Biochemist: How does an antibody grip a surface where acidic, basic and aromatic side chains sit side by side? That is the problem at this largely helical site on a lumazine-binding family protein from Lysobacter.

The target is: MLASALVLLLPWCGAAAQAQAAPSPEANKLVPTASAEDYAAVRKVLDRYIEAGRQGKSELMRTAFLPQATIHGLAPDGSLSGGPIRSLFDYIDSAPAAKQLQAQIVSIEIVGSVAQVRVESDHWNGARYSDLFQLLKVGGEWKILSKIYHTH

The starting Fv is: VH: EVQLVQSGAEVKKPGSSVKVSCKASGGTFSYIITSWVRQAPGQGLEWMGGYTRGKGTANYAQKFQGRVTITADESTSTAYMELSSLRSEDTAVYYCARLDLQFGSPGGPLLEVKEYWGQGTLVTVSS VL: DIQMTQSPSSLSASVGDRVTITCRASQSIFDFINWYQQKPGKAPKLLIYDADTLLSGVPSRFSGSGSGTDFTLTISSLQPEDFATYYCQQYDGNLRTFGQGTKLEIK

Backbone model:
């Protein structure tokens, strides 16, 4: 039963890893940890997305996205669907306002200048979606670069 | 194939109203945008207002706000534009126009745009 | 309402010429601009939507470009059937606005 040794299993000997010198304070600035302000800012970006869907007005969400942003998912026949984020804006402006939309920001993960967010949406004009967003912090502002969605 | 047929030409006196109809035949698209556009003799195109199906309200250019009413009867596939308090400068051809949109999926790419115009309705305002 | 300033107001050109028509919006309209062609006595015809996307059946000599406030329609090699009046139209938000038009005449 010593196979679980690994006990200290481990990777390699942890002692070898422990022998490395501690990083300097300036090296720690090269890998910043996310702050409470970062999480709040990312949440506000997604809140603009959600509110634009509820009101049926793409102008409410456009500044949440980078100009280069994209949207992709599978069409009902299983084919790849997607393209420039303006396709989402065209949809929002052409479809009814989703007044009954119930959306939940389920998770926010932030690593330095990148973030990943999951949103679960129900009652989007009779549909249910799961969305995965990828964001970048550009010029001090969080912006969406990619939306990938699943239609339930 | 969608066809838009408008009501016939009208001659009106200043101060009166005109109501132009636009009946659509055919079409299976879920996403439809209707516009009313006019063109005075020798002049450019002027958007008056429009209606996006499912949005619940019409929108109007500021120039026509308060004088124009755009409505639709989904059961007869007919749109209407009524312009009140007519003046001689309202003499123009009035068009209904329609964009039929197809998306690959909700929030997906715009795959197809089909555009249709009515034949135009000449409204002449003279004393 | 968003103003659309179109230039030039008229343009003379020969078959085979490259032609450029511009529109400037009074505020950012993102990519939400259409380009229309209209021949005398006819209803307008949509050529380009979303700034750069050709409608199905529109010849590839037509192209659109721009974003924000400054937009361009280009005809790379003029054909006899291209002599017409061209309009831009913005559709950002719930309103639409045409430019004043550019009459393209044969030289």
């Amino acid at each position: 039963m010593l196979a679980s040794a690994l006990v200290l299993l481990l990777p390699w000997c942890g002692a070898a890893a422990q022998a490395q010198a501690a990083p300097s304070p300036e090296a720690n600035k090269l890998v910043p940890t996310a702050s409470a302000e970062d999480y709040a800012a990312v949440r506000k970006v997604l809140d603009r997305y959600i509110e634009a869907g509820r009101q049926g007005k793409s102008e409410l969400m456009r500044t949440a996205f980078l100009p280069q942003a994209t949207i992709h998912g599978l069409a009902p026949d299983g084919s790849l669907s997607g393209g420039p984020i303006r396709s989402l804006f065209d949809y929002i402006d052409s479809a009814p306002a989703a007044k009954q939309l119930q959306a939940q920001i389920v998770s926010i993960e932030i690593v330095g200048s990148v973030a990943q967010v999951r949103v679960e949406s129900d009652h989007w004009n009779g549909a249910r979606y799961s969305d995965l967003f990828q964001l970048l912090k550009v010029g001090g502002e969080w912006k969406i670069l990619s939306k990938i969605y699943h239609t339930h | 194939e969608v066809q838009l047929v408008q009501s016939g030409a009208e001659v009106k006196k200043p101060g009166s109203s005109v109501k132009v109809s636009c009946k659509a035949s055919g079409g299976t698209f879920s996403y439809i945008i209707t516009s009313w556009v006019r063109q005075a003799p020798g002049q450019g195109l002027e958007w008056m207002g429009g209606y996006t199906r499912g949005k619940g309200t019409a929108n109007y250019a500021q120039k026509f706000q308060g004088r124009v009413t755009i409505t639709a009867d989904e059961s007869t596939s007919t749109a209407y534009m009524e312009l009140s308090s007519l003046r001689s400068e309202d003499t123009a051809v009035y068009y209904c126009a329609r964009l039929d949109l197809q998306f690959g999926s909700p929030g997906g790419p715009l795959l197809e745009v089909k555009e249709y115009w009515g034949q135009g309705t000449l409204v002449t305002v003279s004393s | 309402d968003i103003q659309m300033t179109q230039s030039p107001s008229s343009l003379s050109a020969s078959v085979g010429d490259r032609v450029t028509i511009t529109c400037r919006a009074s505020q950012s309209i993102f990519d939400f601009i259409n380009w229309y062609q209209q021949k005398p006595g006819k209803a307008p015809k949509l050529l380009i939507y979303d700034a750069d996307t050709l409608l199905s059946g529109v010849p590839s000599r037509f192209s659109g470009s721009g974003s924000g406030t400054d937009f361009t329609l280009t005809i790379s090699s003029l054909q006899p059937e291209d002599f017409a009046t061209y309009y831009c139209q913005q559709y950002d938000g719930n309103l639409r606005t045409f430019g004043q038009g550019t009459k393209l005449e044969i030289k």

Structural biologist: It has to match each patch locally. All structures and binding outcomes here are computed, not measured. Numbering runs sequentially along each chain; binder residues are marked heavy or light, and the rest are the target's.

Biochemist: Heavy G54 grazes P96, and light F30 lies against R62, R86 and F89. Is heavy G54A/light F30Y likely to reinforce the interaction?

Structural biologist: Yes, predicted binding improves, making this the best design so far. Heavy A54 rests on A95 and P96, while light Y30 keeps the same partners. The added methyl may fill a small gap, though either mutation could be responsible.

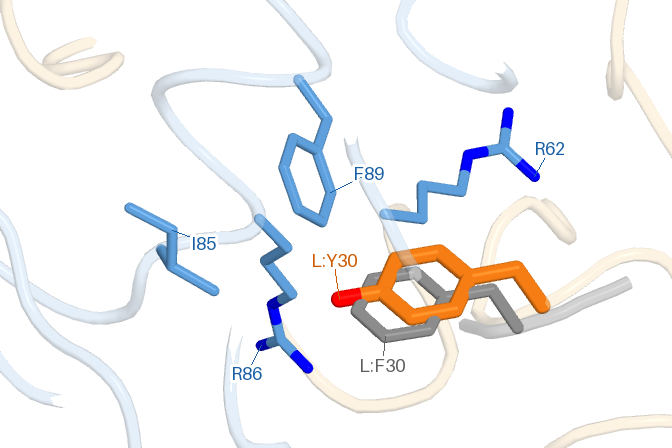
Light F30Y beside R62, R86 and F89, with the old side chain gray, the new one orange and target residues blue. The close-ups each come from a single predicted structure, whose polar contacts are dashed; some don't hold up in repeat predictions, and the text doesn't count them.

Biochemist: Heavy F103 contacts D90, Y91 and S94. Light D50 touches R86 and makes a backbone hydrogen bond with it, but sits near the like-charged D90. With heavy F103R/light D50K added, would binding get stronger?

Structural biologist: No, it is predicted to weaken sharply. No reliable pose emerges, so contacts cannot explain it. Losing a ring and putting positive charge near R86 are both plausible costs.

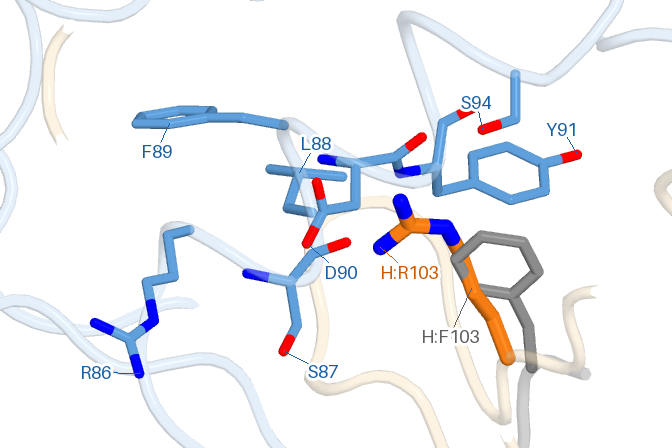
Heavy F103R, laid onto the earlier design's pose, near D90, Y91 and S94.

Biochemist: Is heavy F103I/light Y91W neutral? It replaces that same phenylalanine, plus a tyrosine that only brushes D90.

Structural biologist: No, it's very detrimental in the prediction. Light W91 reaches D93, but heavy I103 retains only the target's Y91. A branched side chain may cover this helix less well than a flat ring, though the tryptophan could also hurt.

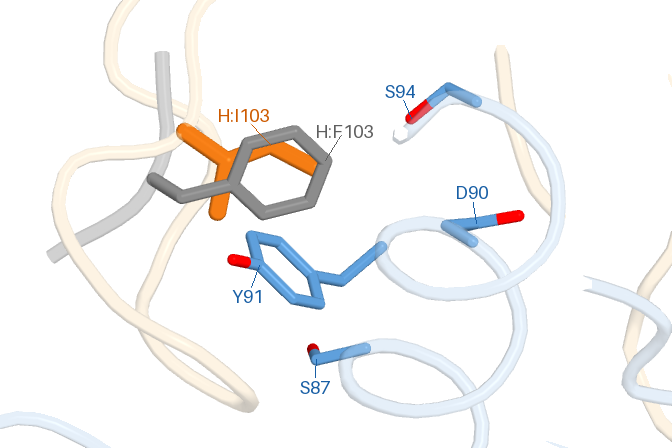
Heavy F103I near the target's D90, Y91 and S94.

Biochemist: Light F32 leans on R62 and F89, and light D50 on R86. What would you expect from light F32W/D50Q?

Structural biologist: Expect much weaker binding. Light W32 keeps those partners, and light Q50 hydrogen-bonds to D90 but loses the backbone bond with R86. Perhaps the acid suits R86, or the larger ring fits poorly.

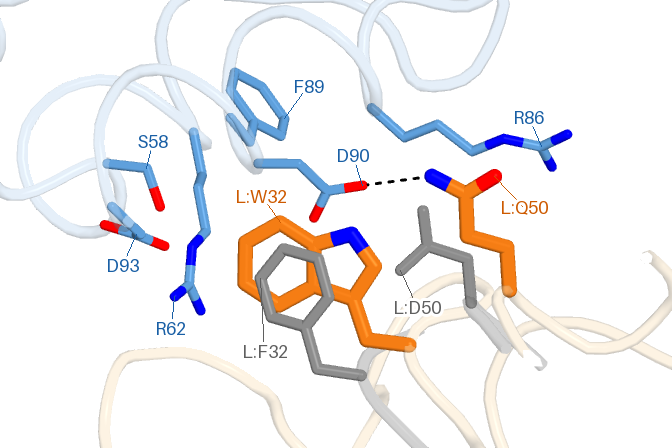
Light F32W/D50Q among R62, R86, F89 and D90.

Biochemist: Heavy G104 skims A75, P76 and S81, while light Y91 hardly reaches D90. Is heavy G104Q/light Y91R likely to reinforce binding?

Structural biologist: Yes, the modelled interaction is stronger, and both mutations carry forward. Heavy Q104 contacts A75 and S81 and hydrogen-bonds to the L80 backbone; light R91 forms a salt bridge with D90. Both turn marginal contacts into specific polar ones, so either may contribute.

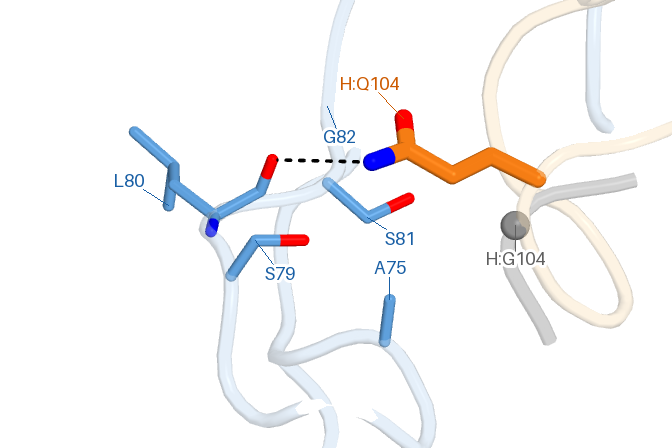
Heavy G104Q beside A75, L80 and S81.

Biochemist: Heavy G108 has a backbone hydrogen bond with S87, and light D92 pairs with R62, close to the acidic E59. Would heavy G108S/light D92W strengthen binding?

Structural biologist: No, predicted binding weakens instead. Heavy S108 keeps the bond, but light W92 merely rests against R62, and heavy Q104 lets go of A75 and L80. Packing is probably a poor substitute for that salt bridge.

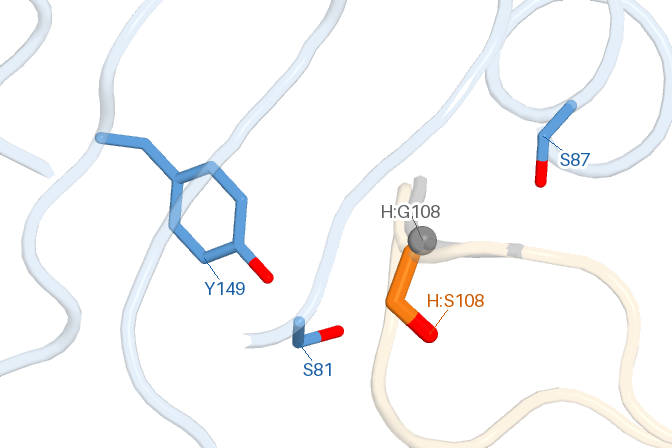
Heavy G108S near S81, S87 and Y149.

Biochemist: Light Y30 touches R62, R86 and F89, and light D52 forms a salt bridge with R86. Is light Y30F/D52L neutral?

Structural biologist: No, it's computed to be detrimental. Light F30 trades R62 for P67, light L52 has no lasting contact, and light D50 and T53 lose hydrogen bonds to R86. Removing the acid may loosen the whole network around that arginine.

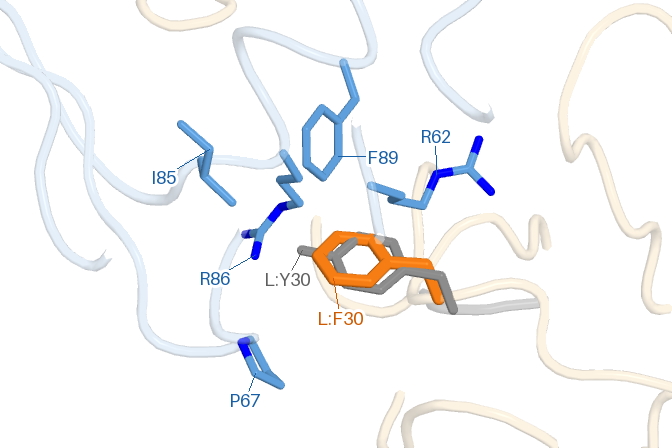
Light Y30F among R62, P67, R86 and F89.

Biochemist: Heavy A54 sits on A95 and P96, and heavy P109 on S81 and G82. What should I expect of heavy A54V/P109Y?

Structural biologist: Expect weaker binding. Heavy V54 keeps its neighbours and heavy Y109 spreads over G82, G83, P84 and S87. However, heavy K55 exchanges its bonds to the I92 and A95 backbone for the D93 backbone, so added bulk may be displacing it.

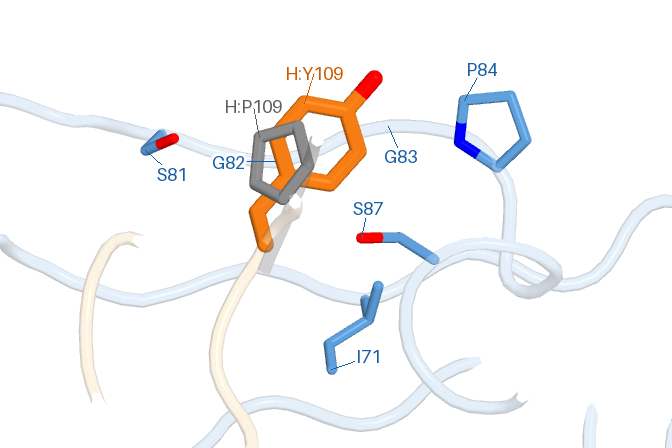
Heavy P109Y beside G82, G83, P84 and S87.

Biochemist: Light Y30K/G93F replaces the ring against R62, R86 and F89, and a glycine just grazing E59. Is that likely to reinforce the interaction?

Structural biologist: No, the prediction has it badly undermined. Light F93 meets E59, but light K30 finds no stable partner. Lysine lacks the ring's broad face and may be repelled by the arginines.

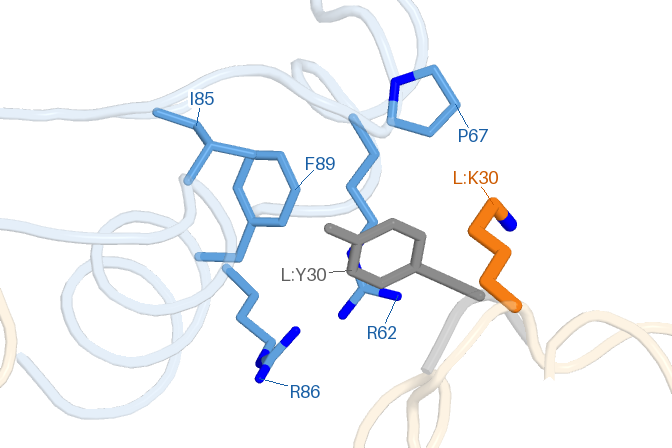
Light Y30K near R62, R86 and F89.

Biochemist: Light G93 has that faint contact with E59, and light N94 has nothing persistent. If the binder carried light G93L/N94S, would binding get stronger?

Structural biologist: Yes, it is predicted to, and this becomes the best design so far. Light L93 packs against E59, while light S94 stays unengaged. Leucine may cover the glutamate's carbon stem, although an indirect effect of the serine remains possible.

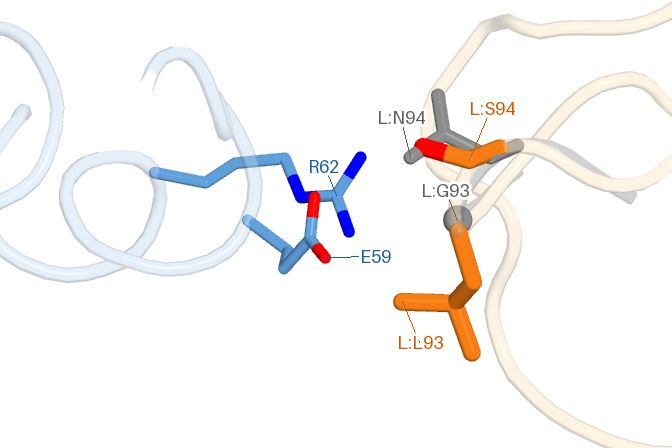
Light G93L/N94S near E59 and R62.

Biochemist: Heavy F103 now touches D90 and Y91, and light F32 touches F89. Is heavy F103W/light F32L neutral?

Structural biologist: No, it lowers predicted binding. Heavy W103 keeps the same partners, but light L32 leaves F89 for R86. Lost aromatic packing against F89 is a plausible cause, though this variant does not clear the tryptophan.

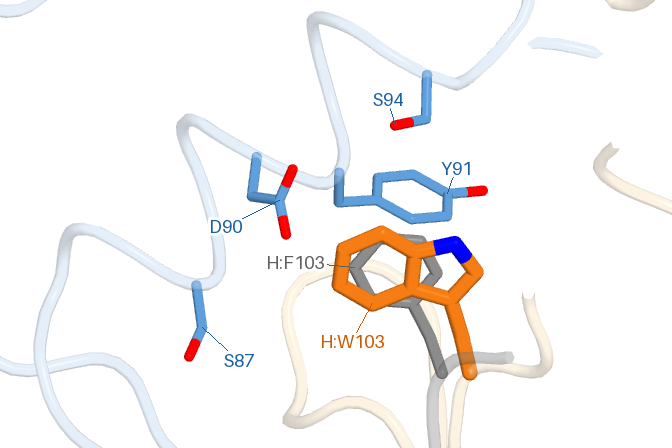
Heavy F103W beside the target's D90 and Y91.

Biochemist: Heavy L110 scarcely meets D90, whereas light Y49, in the framework, hydrogen-bonds to it. What would you expect from heavy L110V/light Y49N?

Structural biologist: Expect binding to weaken. Heavy V110 remains marginal, and light N49 has no sustained contact, probably because asparagine is too short to reach D90. Light F32 also loses F89.

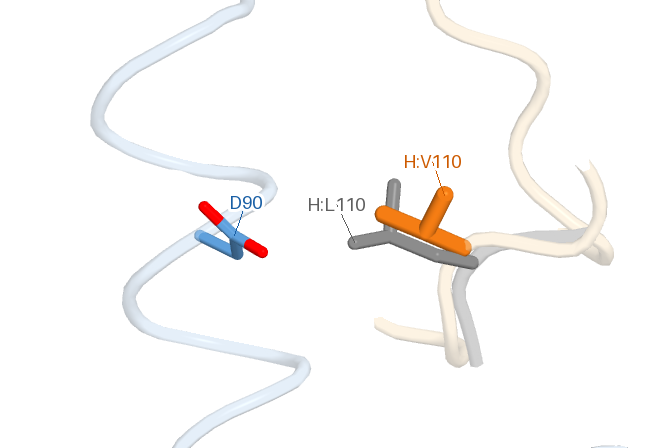
Heavy L110V near D90.

Biochemist: Heavy K55 hydrogen-bonds to the backbone of G56, I92 and A95 and lies along D93; light D50 holds R86. Is heavy K55N/light D50Q likely to reinforce binding?

Structural biologist: No, modelled binding falls steeply. Heavy N55 bonds to the A95 and A97 backbone and touches P96, apparently lacking lysine's reach and charge for the carbonyls at the helix end. Light Q50 still bonds to R86, but light Y30 loses R86 and F89, and light R91 its salt bridge with D93. Either mutation could be costly.

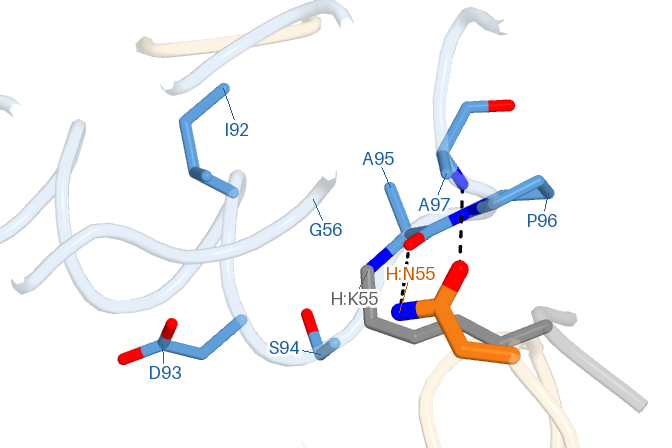
Heavy K55N among G56, I92, A95, P96 and A97.

Biochemist: Heavy G108 now only brushes S81 and S87, and light D92 still pairs with R62 near E59. Would heavy G108K/light D92E make binding stronger?

Structural biologist: No, it is expected to weaken. Light E92 keeps the salt bridge and heavy K108 reaches Y129 and Y149, but heavy S105 loses its hydrogen bonds to S81 and Y149. A side chain at heavy 108 may disturb the loop.

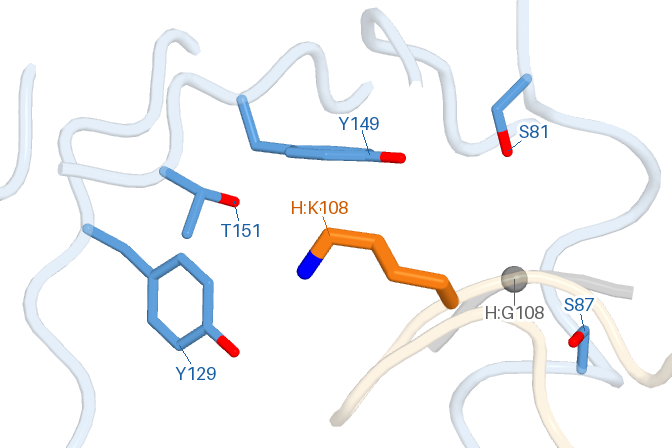
Heavy G108K near S81, S87, Y129 and Y149.

Biochemist: Which design comes out best overall?

Structural biologist: The one with heavy G54A/G104Q and light F30Y/Y91R/G93L/N94S, predicted to bind far better than the start.

Its sequence is: VH: EVQLVQSGAEVKKPGSSVKVSCKASGGTFSYIITSWVRQAPGQGLEWMGGYTRAKGTANYAQKFQGRVTITADESTSTAYMELSSLRSEDTAVYYCARLDLQFQSPGGPLLEVKEYWGQGTLVTVSS VL: DIQMTQSPSSLSASVGDRVTITCRASQSIYDFINWYQQKPGKAPKLLIYDADTLLSGVPSRFSGSGSGTDFTLTISSLQPEDFATYYCQQRDLSLRTFGQGTKLEIK

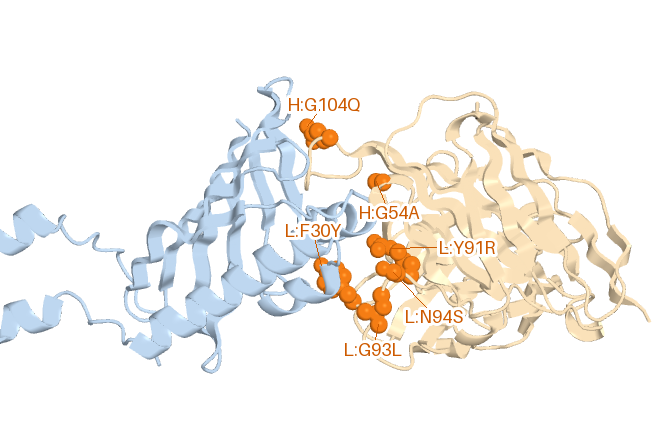
The whole final complex, with the target pale blue, the binder pale orange and side chains that differ from the start as orange spheres.

Biochemist: So what does this target want from a binder?

Structural biologist: The mutations come in pairs, so preferences at single positions are inferences. The predictions favor charges matched patch by patch: acids at light 31, 50 and 52 around R86, an acid at light 92 for R62, arginine at light 91 for D90 and D93, and lysine at heavy 55 for the backbone at the helix end.

They also favor rings along that helix: tyrosine at heavy 31 and phenylalanine at heavy 103 against the target's Y91, light Y30 and F32 against F89, and light Y49 bonding to D90. At the edges, they favor alanine at heavy 54, hydrogen-bonding glutamine and serine at heavy 104 and 105, and leucine at light 93.

They disfavor positive charge beside R86, hydrophobic replacements for the salt-bridging acids, loss of those rings or of light D50, a shorter heavy 55, and extra bulk at heavy 108 and 109, even where it brings new contacts.